Researcher: The target is a bacterial hydrogenase expression/formation protein, and the binder is a 64-residue helical minibinder.

Target sequence: MTNISTEEQFGGIEYAGSESPRIDLHAIYDDYENSIVVLGVGNILLTDEGLGVHVVEDLKANYTFTPQISLIDGGTMGMELLTYMRGMKKILLIDAVNGGEAPGTIYEFPHRELEQYFTDHISVHEVGMQDILRIRAIQENPLEDAIVIGVEPESLDVGFEPSAPVQKALPEVKERVLRVLRGWGVQIEPK

Starting binder: MTKKEKLKAYAKLLNGLYVQAKYGTDEQVEEFIKIAEKLRPEVDQELIDEMMKFVLKAWEKRKQ

Here is the predicted structure of the unmutated complex.
Amino acid sequence: MTNISTEEQFGGIEYAGSESPRIDLHAIYDDYENSIVVLGVGNILLTDEGLGVHVVEDLKANYTFTPQISLIDGGTMGMELLTYMRGMKKILLIDAVNGGEAPGTIYEFPHRELEQYFTDHISVHEVGMQDILRIRAIQENPLEDAIVIGVEPESLDVGFEPSAPVQKALPEVKERVLRVLRGWGVQIEPK
Amino acid sequence: MTKKEKLKAYAKLLNGLYVQAKYGTDEQVEEFIKIAEKLRPEVDQELIDEMMKFVLKAWEKRKQ
């Protein structure tokens, strides 16, 4: 037995920080030509941290979009996926945001305010949009627009459903997402 | 580590499995399940089983 590790008995620390899953880039590359991306980030096992994922999955289930857009459940690795989307020009990020307001408060940060959002470390997850923006600039493929829609969480404990105040906020979050997409020229029809 | 801390750390590990369940190959998912089972903490087994089930639903849905 050579794989015994007392450090790994508490291994969530080591694994949470160092052992990201490998991703089949071929499953993602087929979507990389779409110019508009909606990205939901966060851990769906941590209650409100996963709210962006829930919104993206609801949009996938309930609407069609013309022209085609990418609706990405990014988990906590969604930002790294963006480095492979060379056709992307506009991104809408949906995230849990610690803005210091009551749980369920909705935030909307337009492109010009994104530096403040990332500098203040408002996101509740570990993935940094700033690093993705820097990588895209180095690749000479900068974004034309970016918007963050965020919700103040009530709980980040283990749990599979958003908290009550976040659940109450999600219809408005969805409407704001649809409004942004329409402003970007996307035609949206219910399924 | 407290029980709560162990569960949150495991939830972070399983979010990685969730991403593989959505986008990885079946072999990659099977490999991560083995890793996750080796690292299963000795707390709250019913909740851990629920987390695993929740994560693997994405894999089942993808196969359809």

What is the site like?

Modeller: It is mostly loops, with hydrophobic I44, L45, V158 and F160 alongside polar N43, D73 and T76. The binder meets it with helices 1 and 3. All structures and outcomes here are computed, not measured.

Researcher: Round one mutates the binder from K to H at position 4, Q to F at 20 and E to F at 50. What happens?

Modeller: Predicted affinity falls sharply. Originally K4 forms a salt bridge with target D157, while Q20 and E50 rest against target P21 and F160. The variant has no reliable pose, and no single mutation can be blamed.

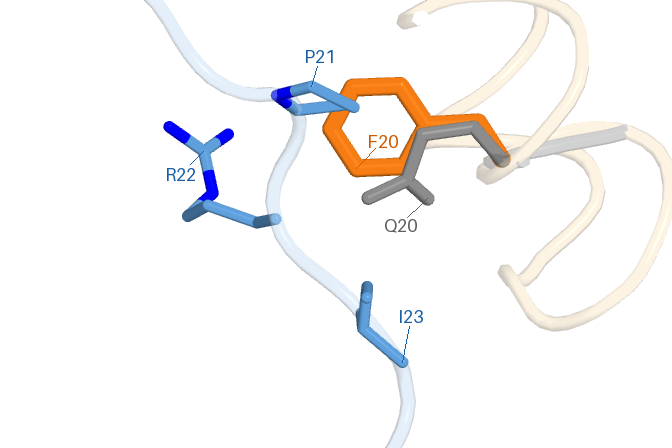
Q to F at position 20, overlaid on the earlier pose near target P21, with old side chains gray, new ones orange and target residues blue. Dashes in these pictures mark polar contacts in a single prediction; a bond that most other predictions lack is treated as absent in the text.

Researcher: And Q to E at position 20 alone?

Modeller: Predicted affinity holds about level. The pose shifts, E20 lets go of target P21, and binder L14 leaves target L45. The P21 contact seems dispensable, but the starting binder remains the working design.

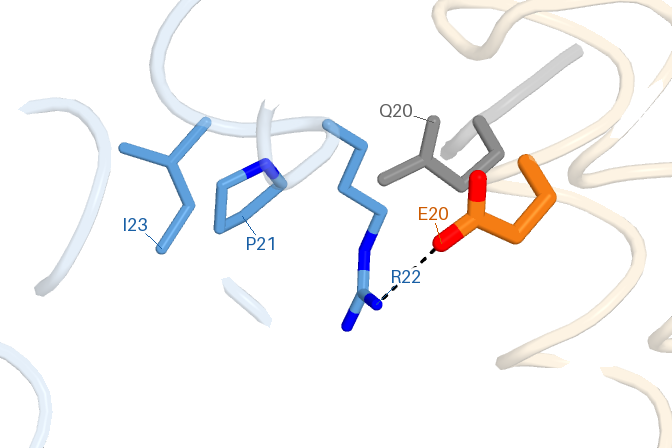
Q to E at position 20, with target P21, R22 and I23.

Researcher: What about L to I at position 14, in helix 1?

Modeller: That is predicted to weaken binding. Both side chains touch target L45, but the pose moves, and binder Y18 and Q20 lose their packing on target D73 and P21. Isoleucine branches nearer the backbone, which may change how the helix sits.

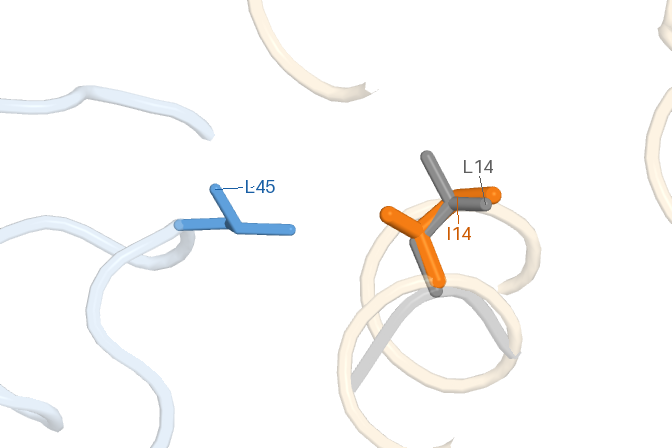
L to I at position 14 beside target L45, with the old binder overlaid on the new pose.

Researcher: Next come K to T at position 4, K to M at 12 and G to F at 16.

Modeller: The combination is computed to be unfavorable. F16 gains contact with target M77, while M12 only grazes target N43. In the shifted pose, binder K8 takes over K4's salt bridge to target D157 but loses its packing on target L46 and its hydrogen bond to the L156 backbone. The losses may outweigh the gain.

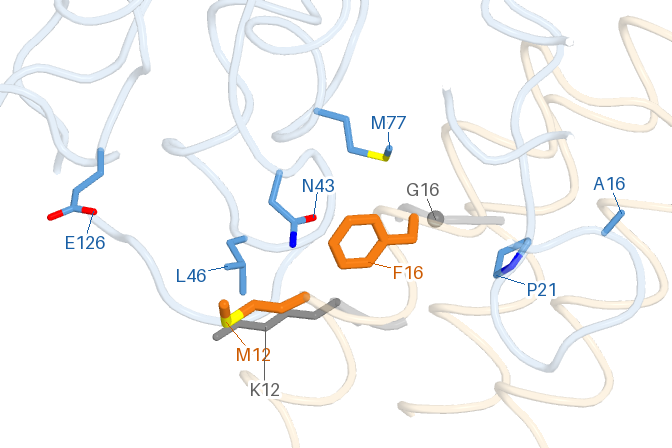
K to M at position 12 and G to F at 16, with target N43, L46 and M77.

Researcher: How does K to H at position 12 fare?

Modeller: It is predicted to bind far more weakly. No dependable pose emerges, although K12 only brushes target N43 and L46. Such light contacts don't explain the drop.

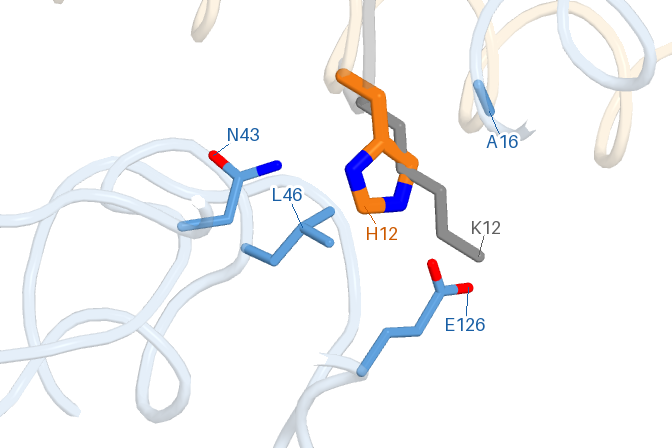
K to H at position 12, overlaid on the earlier pose near target N43 and L46.

Researcher: Take Y to F at position 18, F to W at 32 and V to N at 55.

Modeller: Together they are computed to be highly unfavorable. The binding arrangement becomes uncertain. Phenylalanine lacks the hydroxyl with which Y18 can hydrogen-bond to target D73, and asparagine puts a polar group where V55 meets target L45. Either could matter, as could enlarging F32, which has no steady target contact.

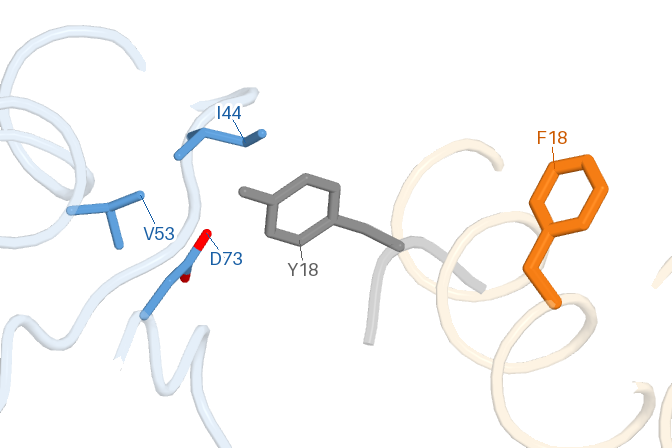
Y to F at position 18, overlaid on the earlier pose near target I44 and D73.

Researcher: What of Y to N at position 18, F to S at 32 and L to S at 47?

Modeller: Predicted affinity falls. The pose shifts, with N18 keeping the hydrogen bond to target D73 and contact with I44, but no longer packing on D73. S32 skims target P21, and S47 gives up leucine's hold on target V158 and F160. Lost hydrophobic cover is a plausible cause.

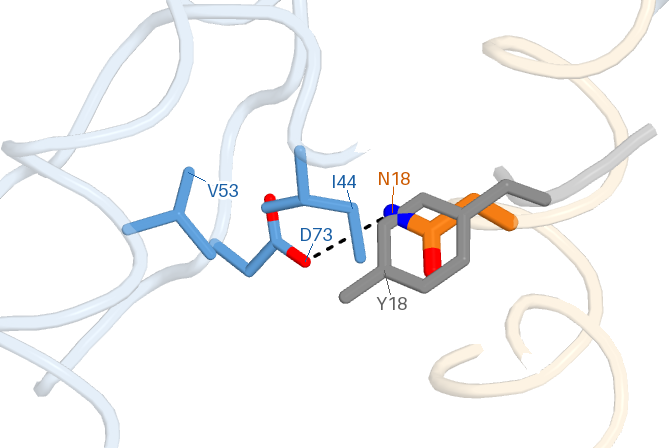
Y to N at position 18, with target I44, V53 and D73.

Researcher: And V to F at position 55, in helix 3?

Modeller: This is predicted to weaken binding greatly. Valine sits against target L45, whereas phenylalanine finds no steady contact, and binder Q20 also loses target P21. The spot appears to suit a compact hydrophobic side chain.

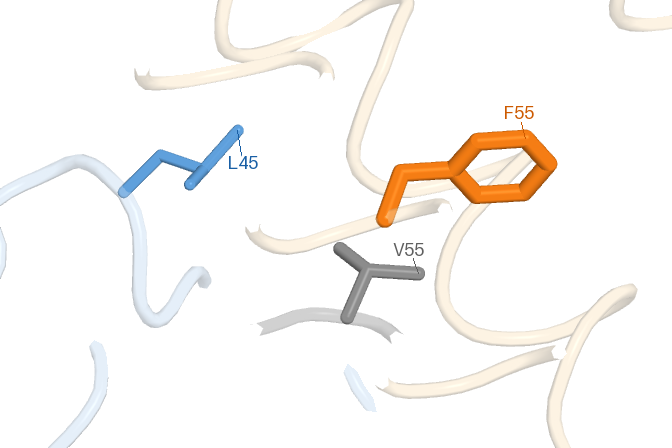
V to F at position 55, beside target L45.

Researcher: Now K to R at position 12, V to L at 19 and F to K at 54.

Modeller: This variant is predicted to bind more tightly, and becomes the working design. Where valine had only glancing contacts, the longer L19 packs on target M77, a natural hydrophobic partner. R12 lightly touches target Q9 and G11 as well as N43 and L46. K54 keeps target F160 but drops I44 and L45. Elsewhere, binder L13 gains target I13, and binder K8 loosens from target L46 and L156. The credit can't be divided among the mutations.

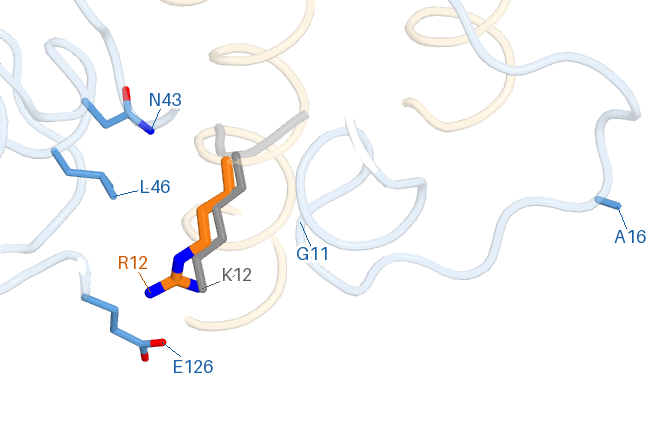
K to R at position 12, with target G11, N43 and L46.

Researcher: From there, what about Y to W at position 10, L to I at 13 and I to L at 35?

Modeller: The set is computed to be unfavorable. W10 loses tyrosine's contact with target I13. Position 13 still meets target F10 and I13, while position 35 keeps target Y15 but loses P21. Thinner packing may be responsible.

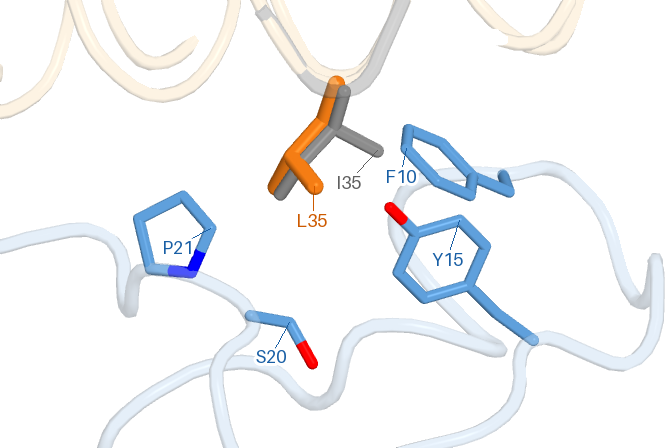
I to L at position 35, with target F10, Y15 and P21.

Researcher: What does K to E at position 3 do?

Modeller: Predicted affinity is essentially unchanged. Neither side chain engages the target steadily, which probably explains why reversing the charge matters so little. K3 stays.

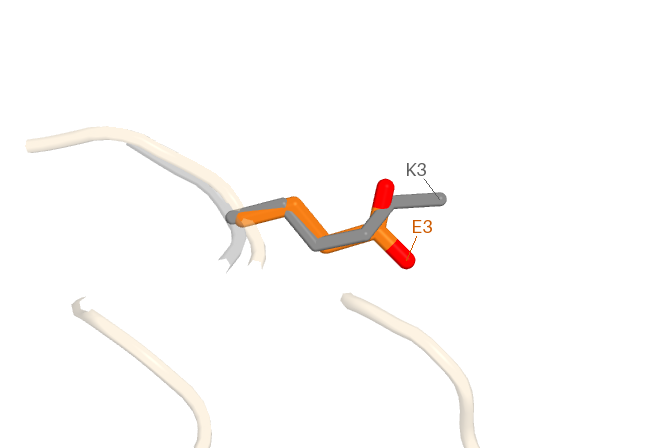
K to E at position 3, with no target residue close enough to draw.

Researcher: And L to E at position 39, in helix 2?

Modeller: Predicted affinity rises, so E39 joins the working design. Leucine lies against target F10, I13 and Y15, whereas glutamate has no steady partner. The contacts don't explain the gain, though glutamate is generally well suited to facing water.

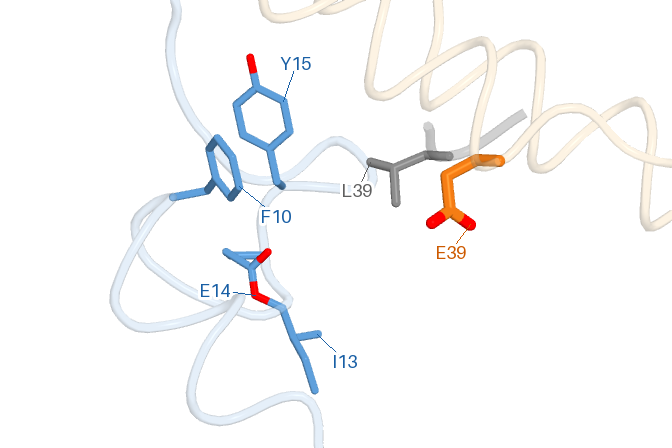
L to E at position 39, with target F10, I13 and Y15.

Researcher: Consider L to N at position 7, N to Y at 15 and K to N at 22.

Modeller: These are predicted to weaken binding severely. Position 7 just brushes target V158 either way. The new tyrosine packs widely and hydrogen-bonds to the backbone of target G42, but sacrifices N15's bond to target T76. N22 loses lysine's salt bridges to target E57 and D73. Those polar pairings may be worth more than added bulk.

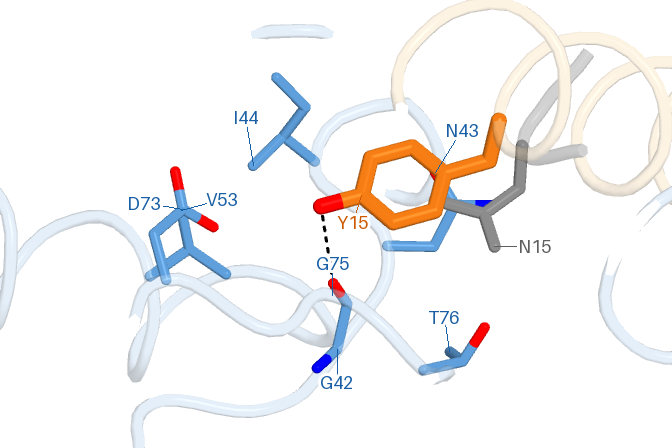
N to Y at position 15, with target G42, N43 and T76.

Researcher: How about L to Y at position 19, K to E at 22 and E to A at 31?

Modeller: The variant is predicted to bind much more weakly. In a shifted pose, Y19 reaches target I23 and L81 as well as M77, while position 31 remains out of contact. E22 puts a negative charge beside target E57 and D73, so repulsion is a likely contributor, though untested alone.

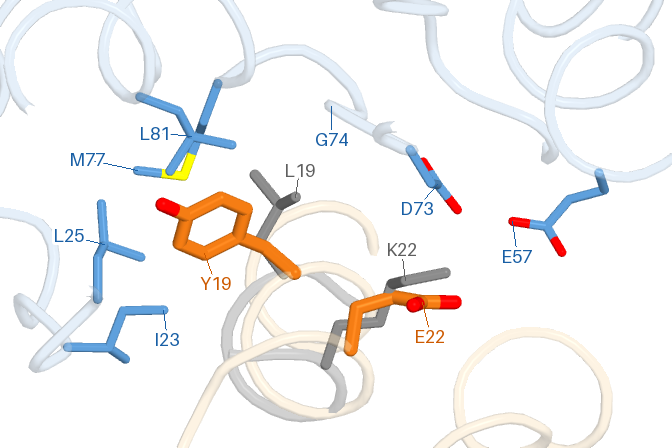
L to Y at position 19 and K to E at 22, with target E57, D73 and M77.

Researcher: And I to L at position 35 by itself?

Modeller: It is computed to be roughly neutral, and I35 stays. Both side chains pack on target Y15. This hints that positions 10 and 13 drove the loss in round ten, although the working design has since changed.

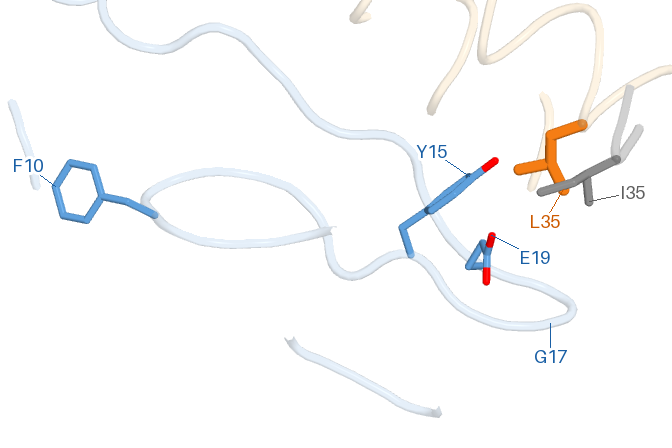
I to L at position 35, with target F10 and Y15.

Researcher: What follows from K to P at position 8, A to V at 11 and R to T at 12?

Modeller: Predicted affinity falls steeply. The variant cannot be placed with confidence. K8 and R12 touch the target only lightly, but A11 nestles against target L45 and L46, its backbone hydrogen-bonded to N43. Valine could crowd that spot, and proline could disrupt helix 1.

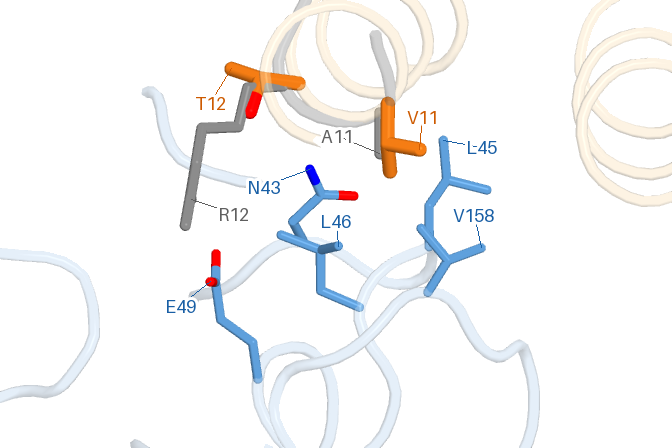
R to T at position 12 and A to V at 11, overlaid on the earlier pose near target N43, L45 and L46.

Researcher: Which design comes out best overall?

Modeller: The one from round twelve, carrying R12, L19, E39 and K54. It is predicted to bind far more tightly than the start, with a confidently modelled interface.

Its sequence: MTKKEKLKAYARLLNGLYLQAKYGTDEQVEEFIKIAEKERPEVDQELIDEMMKKVLKAWEKRKQ

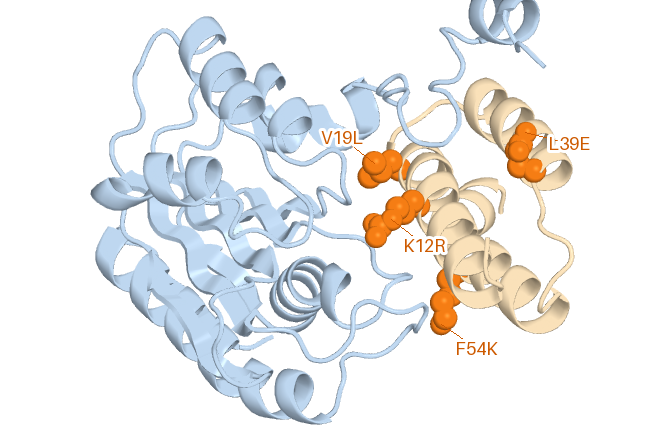
The whole final complex, target pale blue and binder pale orange, with side chains that differ from the start as orange spheres.

Researcher: What does this target want from a binder?

Modeller: The predictions favor hydrophobic cover for target L45, V158 and F160, supplied by binder A11, L14, L47, M51 and a compact V55, with L19 against target M77. They also favor matched polar partners: binder N15 for target T76, Y18 and Y23 for D73, and positive charge at positions 4 and 22 for D157 and the E57/D73 pair. Much of that evidence comes from grouped mutations.

Single mutations argue against isoleucine at binder position 14, histidine at 12 and phenylalanine at 55, and favor glutamate over leucine at 39. Less directly, the predictions discourage proline within helix 1, added bulk at 11 and negative charge at 22.